The target is a methylated-DNA-[protein]-cysteine S-methyltransferase DNA binding domain-containing protein.

Target sequence: MARKSWQEKLADDKDLPRVEKITDKMSKRWGEGTFVIPAPREVDEIMREVPEGKLITINQIRQILAKKHNATIACPITTGIFAWIAAHAAEEARAEGKKDITPWWRTLKTGGILNEKYPGGIERQKELLEKEGHKIIQKGKKYVVADFEKHLIQL

Starting nanobody binder, numbered sequentially along its chain: EVQLVESGGGLVQPGGSLRLSCAASGYTFTSLTFGWYRQAPGKGREFVAAIDFNGKTEYADSVKGRFTISRDNSKNTVYLQMNSLRAEDTAVYYCAARGMILKEFRYWGQGTQVTVSS

Here is the predicted structure of the unmutated complex.
């Protein structure tokens, strides 16, 4: 059997979403309460809603998912992984000729930072963001959307 | 793309009941917030009821106690149970949906007619 495609990985929810209690070990970093491990498609669905000219951060995606599931937080590890899967699934679909793809370039790391692991690396995300009127600045090793807060989705 | 299809409208006498259904497809059903809106002839579209993805409901004052919105996640369907119907409830009823981040209802059904007349 061939490896799962990105679109297959995105569609494979298994037993997700799942809400779990934050353990005593985890609480020093994550606080107390519960956390949700989202389904990959839920992350993709949020990313799809971001209109042209607007931006969203992974932290905002976590906030939305925590609220949706009545959890204290969304899992800090898996939410970013699923955004990464959704970004690659969108480019896979585009290469197959689909026109209505997830606008993955509008999703940033917390702090408005571009993600080098997204399709085509920093240069591709920068190009797509610039086409939508954003300016990208370099801060050390990081690339950041200038004034990104002004362009965030209002929660 | 989200598609919403209403059914269950019809003609009913005052004091009667109807149950409207809204079948949803093209999006993860559990990620949607649904609403029912209505539009009487010559009037603007009016909010009736909403149910979010956690099952929390909201109702217009004019329908509280008479209408109940519900959702069945296993059937991808939203319902509006309408009891104690009045002439002023006569309208085209629209199912609406929104996703997780934008507040505006963006997806709309074609509507189903409800007529309350003796």
């Amino acid at each position: 059997m061939a490896r799962k495609s990105w679109q297959e990985k995105l569609a494979d929810d298994k037993d997700l979403p799942r809400v779990e209690k934050i353990t005593d070990k985890m609480s020093k970093r994550w606080g107390e309460g519960t956390f949700v491990i989202p389904a990959p498609r839920e992350v993709d669905e949020i990313m799809r809603e971001v209109p042209e000219g607007k931006l969203i951060t992974i932290n905002q995606i976590r906030q939305i998912l925590a609220k949706k599931h009545n959890a204290t937080i969304a899992c800090p590890i898996t939410t970013g992984i699923f955004a990464w899967i959704a970004a690659h699934a969108a480019e896979e679909a585009r290469a197959e000729g689909k026109k209505d793809i997830t606008p993955w370039w509008r999703t940033l790391k917390t702090g408005g930072i571009l993600n080098e692991k997204y399709p085509g690396g920093i240069e591709r995300q920068k190009e797509l963001l610039e086409k939508e009127g954003h300016k990208i600045i370099q801060k050390g090793k990081k690339y950041v959307v200038a004034d990104f807060e002004k362009h965030l989705i209002q929660l | 793309e989200v598609q919403l299809v209403e059914s269950g409208g019809g003609l009913v006498q005052p004091g009667g009941s109807l149950r409207l259904s809204c079948a949803a497809s093209g999006y993860t059903f559990t990620s949607l917030t649904f609403g029912w809106y209505r539009q009487a002839p010559g009037k603007g579209r009016e909010f009736v009821a909403a149910i979010d993805f956690n099952g929390k409901t909201e109702y217009a004052d004019s329908v509280k106690g008479r209408f109940t919105i519900s959702r069945d996640n296993s059937k991808n369907t939203v319902y509006l149970q309408m009891n104690s119907l009045r002439a002023e409830d006569t309208a085209v009823y629209y199912c609406a949906a929104r996703g997780m981040i934008l507040k505006e209802f963006r997806y709309w059904g074609q509507g189903t007619q409800v007529t309350v007349s003796s």

All structures and effects on binding described here come from computation, not from experiment.

## Variant 1: S31->R and L102->T

In the starting binder, S31 hydrogen-bonds to target E45 and K68, and the backbone of L102 bonds to target E49. The predicted effect of swapping both is strongly negative. The variant cannot be placed reliably on the target, so there are no new contacts to show which swap does the damage. The starting design remains the running best.

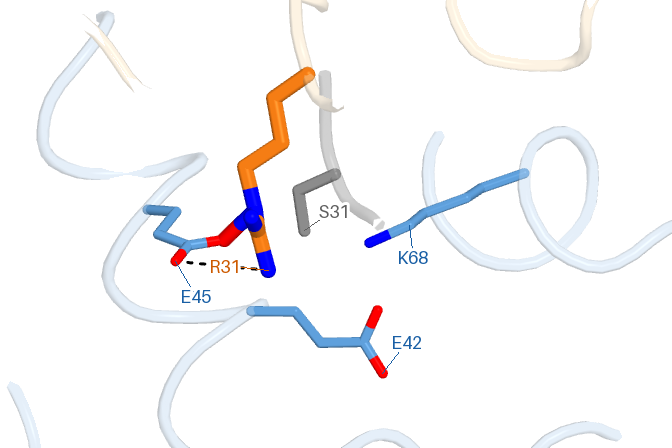
S31->R near target E42, E45 and K68, with the old side chain gray, the new one orange and target residues blue. Only one of the repeated predictions is pictured each time, with dashes for its possible hydrogen bonds; the discussion ignores those that don't recur across predictions.

## Variant 2: Y27->L and G99->R

Binder Y27 lies against target E45 and hydrogen-bonds to its backbone and to target E49, which binder G99 only grazes. Predicted affinity is far lower, and no dependable binding mode emerges. Leucine lacks tyrosine's ring and hydroxyl, and arginine may not fit where glycine sits; either could be responsible.

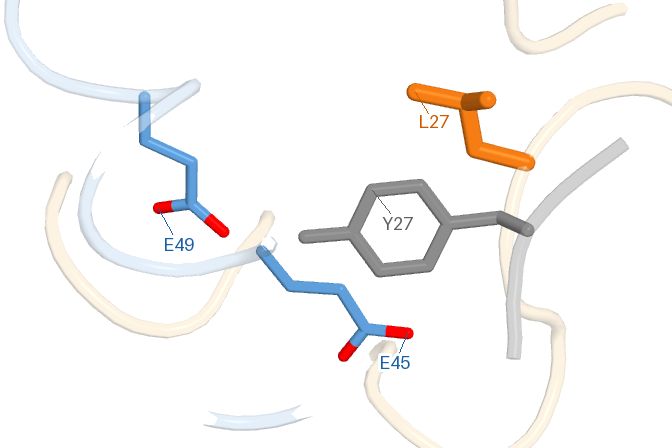
Y27->L beside target E45 and E49.

## Variant 3: T28->Y and F53->E

Binder T28 hydrogen-bonds to target E45 through both backbone and side chain, while binder F53 rests on target K68. The predicted effect is negative. Y28 packs against target E42 instead of bonding to E45, binder S31 also loses its E45 bond, and E53 hardly reaches K68. A possible charge attraction to the lysine apparently does not repay the lost bonds and packing.

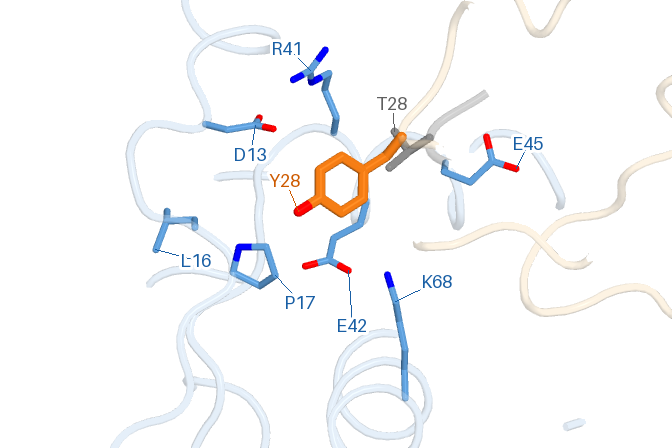
T28->Y with nearby target residues, including R41, E42 and E45.

## Variant 4: G99->A and I101->T

Both swaps fall in the binder's CDR3 loop. G99 brushes target E49, while I101 bonds to E49 through its backbone and packs against target E49, I64 and I153. Predicted affinity is much lower, with no trustworthy complex to inspect. An added methyl at 99 may crowd the loop, and a hydroxyl at 101 may suit the target's isoleucines poorly.

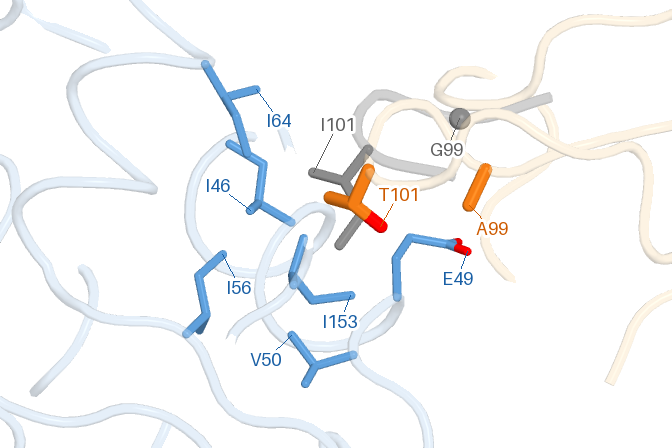
I101->T and G99->A near target I46, E49, I64 and I153.

## Variant 5: T28->R and T30->N

In the binder's CDR1, T28 hydrogen-bonds to target E45 and T30 makes glancing contact with target K68. Predicted affinity is essentially unchanged, and the swaps are not kept. R28 packs against E45 without the hydrogen bonds, and binder Y27 gains contact with target R41. The new packing, perhaps helped by arginine's positive charge, may offset the loss.

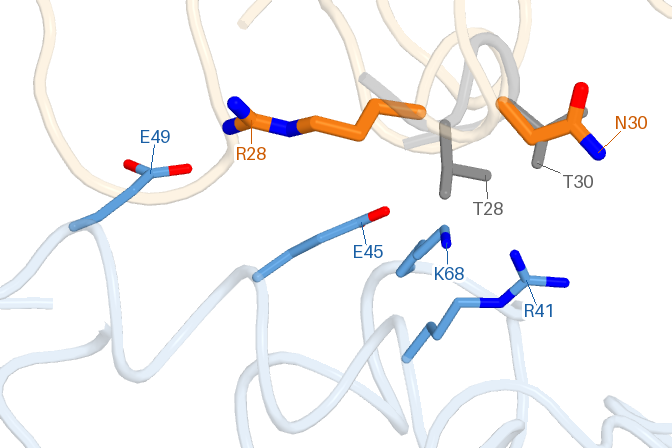
T28->R and T30->N with target R41, E45, E49 and K68.

## Variant 6: T28->S and S31->N

Binder T28 and S31 both hydrogen-bond to target E45, and S31 also bonds to target K68. These swaps have a negative predicted effect. The new side chains keep the same partners, but the backbone bond from 28 to E45 disappears, and binder L102 trades its bond to target E49 for packing on target P51. Even conservative swaps seem able to shift how the loops sit.

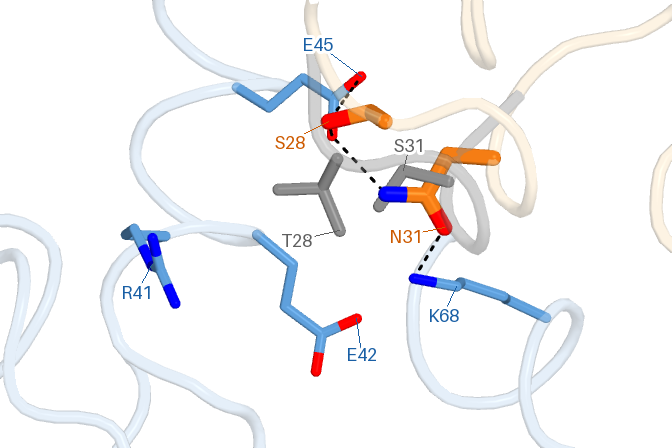
S31->N and T28->S among target R41, E42, E45 and K68.

## Variant 7: Y27->P and I101->M

Binder Y27 engages target E45 and E49, and binder I101 nestles against target E49, I64 and I153. Predicted affinity is lower. M101 keeps the isoleucine's contacts and adds target V50, but P27 makes no lasting contact, and neighboring T28 now touches E45 without bonding to it. The losses cluster in CDR1, which suggests the proline, although it is not tested alone.

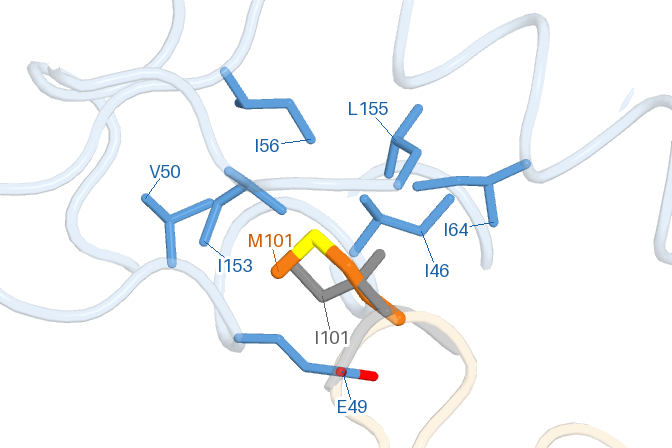
I101->M near target E49, V50, I64 and I153.

## Variant 8: F53->Y and I101->V

Binder F53, in CDR2, leans on target K68, while binder I101 contacts target E49, I64 and I153. The predicted effect is positive, and this variant becomes the running best. Y53 still lies on K68. V101 keeps the backbone bond to E49 and packs against target I46, E49 and I153. A shorter side chain that stays hydrophobic may seat the loop more comfortably, though the tyrosine could also contribute.

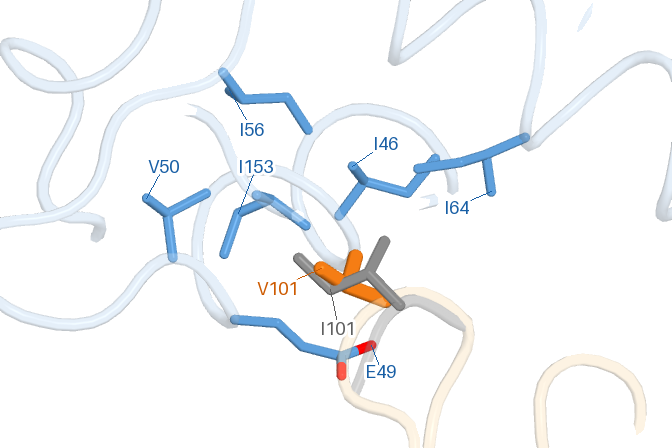
I101->V amid target I46, E49, I64 and I153.

## Variant 9: Y53->N and L102->M

In the new running best, Y53 covers target K68 and the L102 backbone bonds to target E49. Predicted affinity comes out lower. N53 scarcely meets K68, and M102 rests on target P51 without the E49 bond. Losing the ring against the lysine, the backbone bond or both probably accounts for the drop.

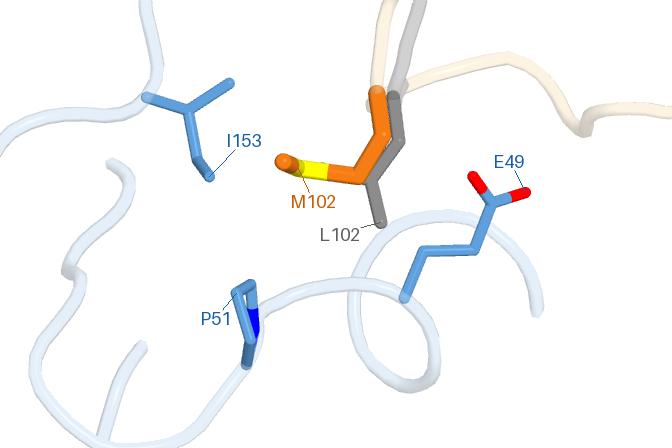
L102->M beside target E49, P51 and I153.

## Variant 10: T28->Q and G99->A

Binder T28 hydrogen-bonds to target E45, and binder G99 sits at the edge of target E49. The predicted effect is large and negative, and the binder's position becomes uncertain. Alanine at 99 has now accompanied this result with different partner swaps, suggesting that even a methyl is hard to accommodate there.

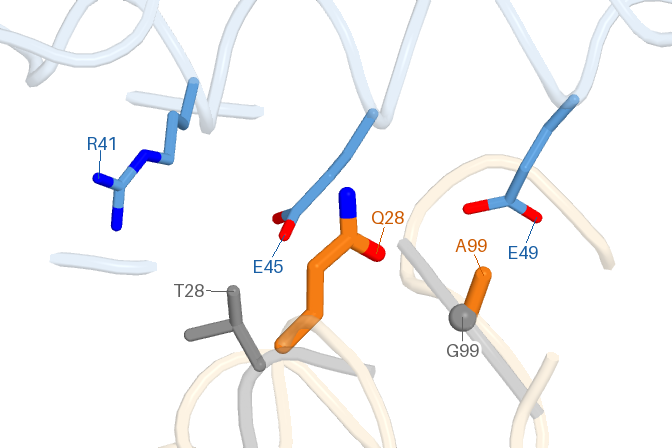
T28->Q and G99->A laid onto the earlier design's pose, with target R41, E45 and E49.

## Variant 11: N54->Y and G99->L

Binder N54 hydrogen-bonds to the backbone of target K68, while binder G99 lightly touches target E49. This pair gives far lower predicted affinity and no reliable complex. Tyrosine may disrupt the K68 bond, but the resemblance to earlier G99 swaps points to a need for glycine's small size or backbone freedom.

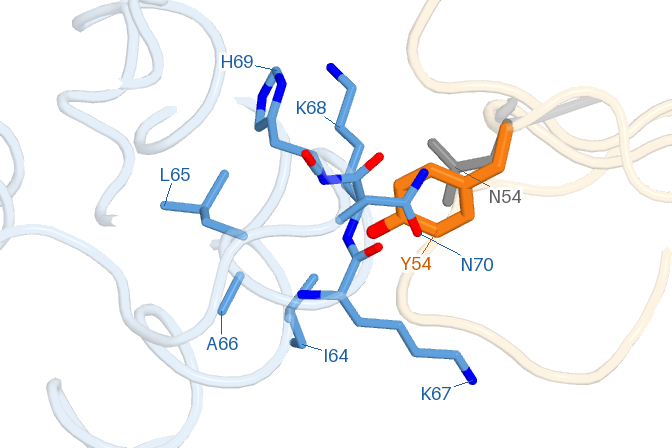
N54->Y overlaid on the earlier design's pose, near target K67, K68 and N70.

## Variant 12: Y53->W and V101->T

Binder Y53 lies along target K68, and binder V101 fits against target I46, E49 and I153. Here the predicted effect is negative. Yet W53 still covers K68, and T101 keeps its backbone bond to E49, adds a side-chain bond to it, and packs against target I64 and I153. The contacts do not explain the decline; burying a polar hydroxyl may cost more than its bond returns.

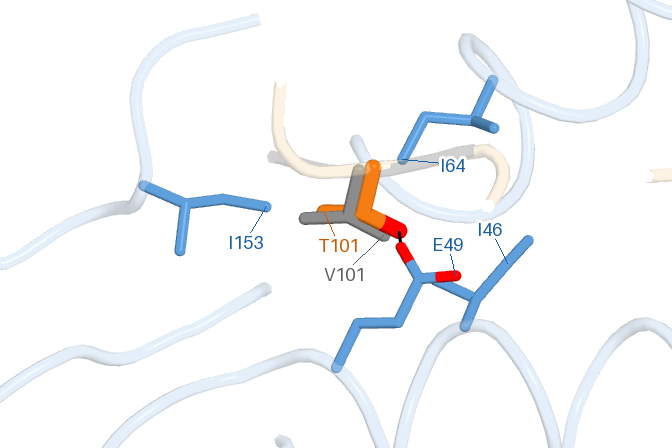
V101->T with target I46, E49, I64 and I153.

## Variant 13: Y53->A and G99->P

The ring of binder Y53 rests on target K68, and binder G99 skims target E49. Predicted affinity is lower than for the running best. A53 and P99 pack against those same partners, and binder Y27, T28 and N54 gain packing. However, binder M100 leaves target E42, and both M100 and V101 lose their backbone bonds to E49. Proline probably reshapes CDR3 at a price the added packing cannot cover.

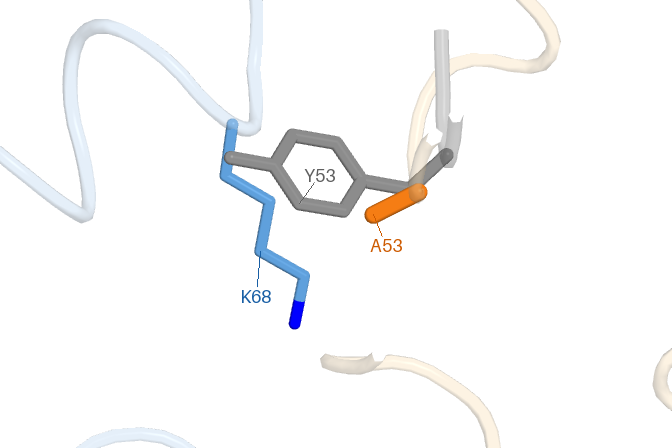
Y53->A next to target K68.

## Variant 14: S31->Q and R106->P

Binder S31 bridges target E45 and K68 with hydrogen bonds, while binder R106 has marginal contact with target E49. The swaps lower predicted affinity. Q31 touches both partners without bonding, and P106 has no stable contact. Binder Y27 loses its packing on E45, T28 its bond to E45, and M100 its contact with target E42. The longer glutamine may push CDR1 outward, though the proline could also disturb CDR3.

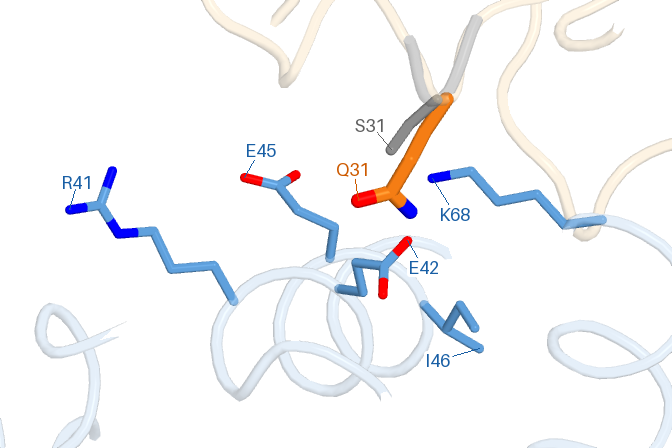
S31->Q near target E42, E45 and K68.

## Variant 15: Y27->T and Y53->E

Binder Y27 packs against target E45 and hydrogen-bonds to target E49, and binder Y53 sits on target K68. Replacing both has a negative predicted effect. E53 stays against K68, but T27 makes no persistent contact, and binder M100 parts from target E42. Threonine is probably too short to stand in for the ring at 27.

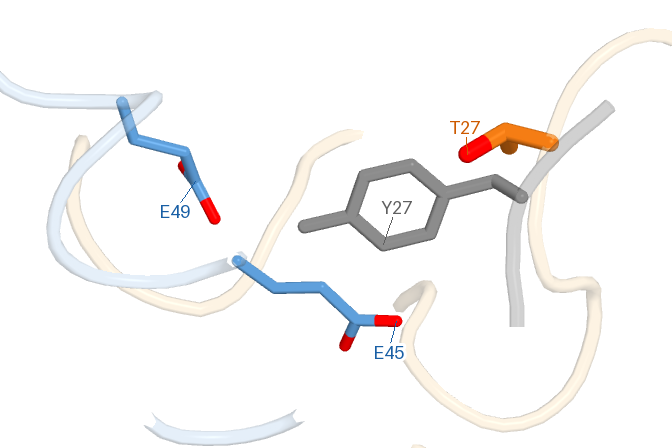
Y27->T alongside target E45 and E49.

## Variant 16: K56->N and M100->L

Binder K56 has no regular contact with the target. Binder M100 packs against target E42, I46, I64 and K68, and its backbone bonds to target E49. Predicted affinity is higher, so both swaps join the running best.

L100 retains I46, I64 and K68, and binder T30 gains a hydrogen bond to K68. Several bonds vanish, however: those from binder positions 100 and 102 to E49, from S31 to target E45, and from N54 to K68. The contacts alone therefore do not explain the gain. Leucine may fit the hydrophobic patch better, or removing a positive charge may help CDR2 sit near the target's lysines.

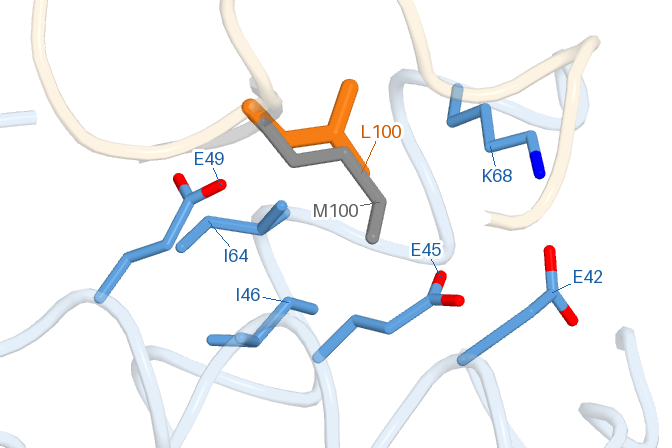
M100->L among target E42, I46, E49, I64 and K68.

## Variant 17: Y27->W and T33->S

Binder Y27 now packs against target E45 and E49 and hydrogen-bonds to the latter, while binder T33 has no consistent target partner. The predicted effect is positive, making this the running best. W27 gives up the hydrogen bond but spreads across target E45, R48 and E49, and the backbones of binder G99 and L100 gain bonds to E49. S33 stays out of contact, so the larger ring is the likelier cause, although an indirect effect of the serine is possible.

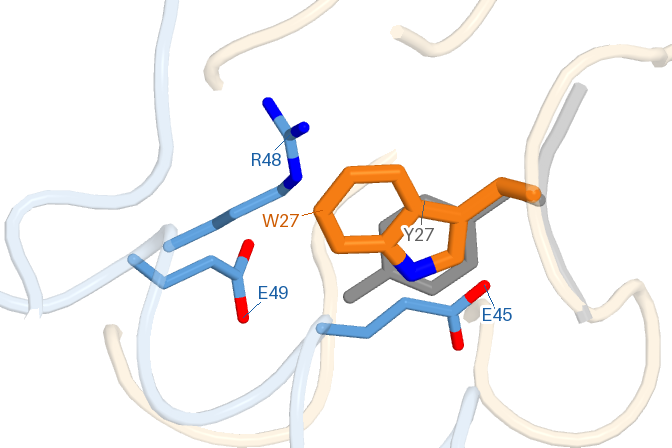
Y27->W with target E45, R48 and E49.

## Variant 18: T28->H and V101->Y

Binder T28 holds target E45 through backbone and side chain. Binder V101 packs against target I46, E49 and I153, with a backbone bond to E49. Predicted affinity is far lower, and no credible bound arrangement is found. Tyrosine may be too bulky for the valine's space, and histidine may upset the E45 bonds.

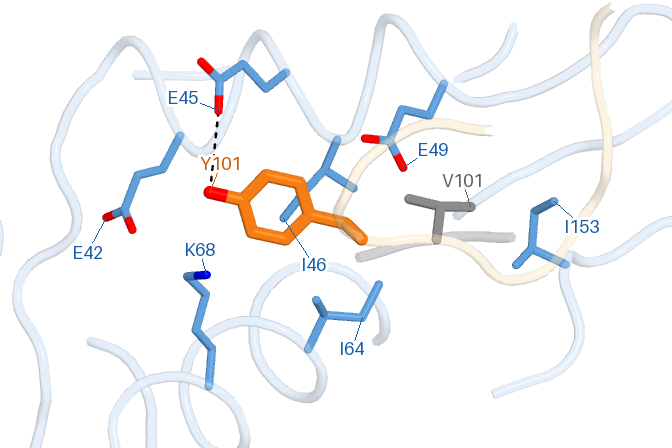
V101->Y near target I46, E49, I64 and I153.

## The resulting design

Variant 17 is the overall best, with far higher predicted affinity than the start. It carries Y27->W, T33->S, F53->Y, K56->N, M100->L and I101->V.

Final sequence: EVQLVESGGGLVQPGGSLRLSCAASGWTFTSLSFGWYRQAPGKGREFVAAIDYNGNTEYADSVKGRFTISRDNSKNTVYLQMNSLRAEDTAVYYCAARGLVLKEFRYWGQGTQVTVSS

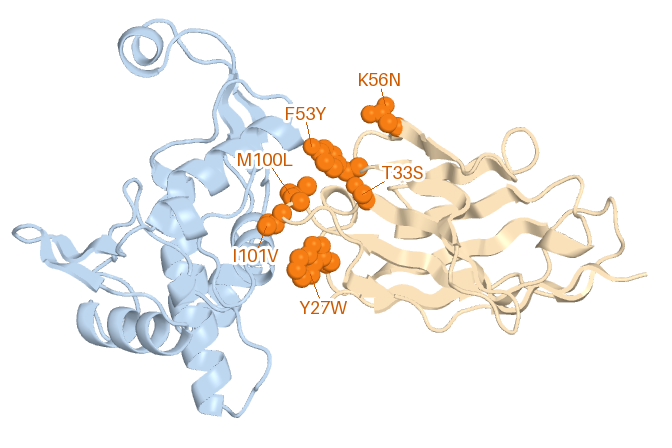
The whole final complex, with the target pale blue, the binder pale orange and side chains that differ from the start as orange spheres.

## What the target wants

The predictions favor a binder that hydrogen-bonds to E45, E49 and K68 on the target's helices while covering the hydrophobic patch of I46, I64 and I153. Because the swaps come in pairs, preferences at single positions are inferences.

In the binder's CDR3, the backbones of G99, L100 and V101 and the side chain of Y107 converge on target E49, while L102 rests on target P51. Glycine is favored at 99, where every replacement tried accompanies lower predicted affinity. Branched hydrophobic side chains suit the next positions: leucine at 100 and compact valine at 101.

In CDR1, the predictions favor a broad aromatic at 27, lying across target E45, R48 and E49. Small hydroxyl side chains follow, with binder T28 bonding to E45 and T30 and S31 to K68, although R28 with N30 is tolerated in the starting design. In CDR2, tyrosine at 53 against target K68 is favored.

The predictions argue against any side chain at 99, polar or bulky residues at 101, longer ones at 31, and removing the rings at 27 and 53.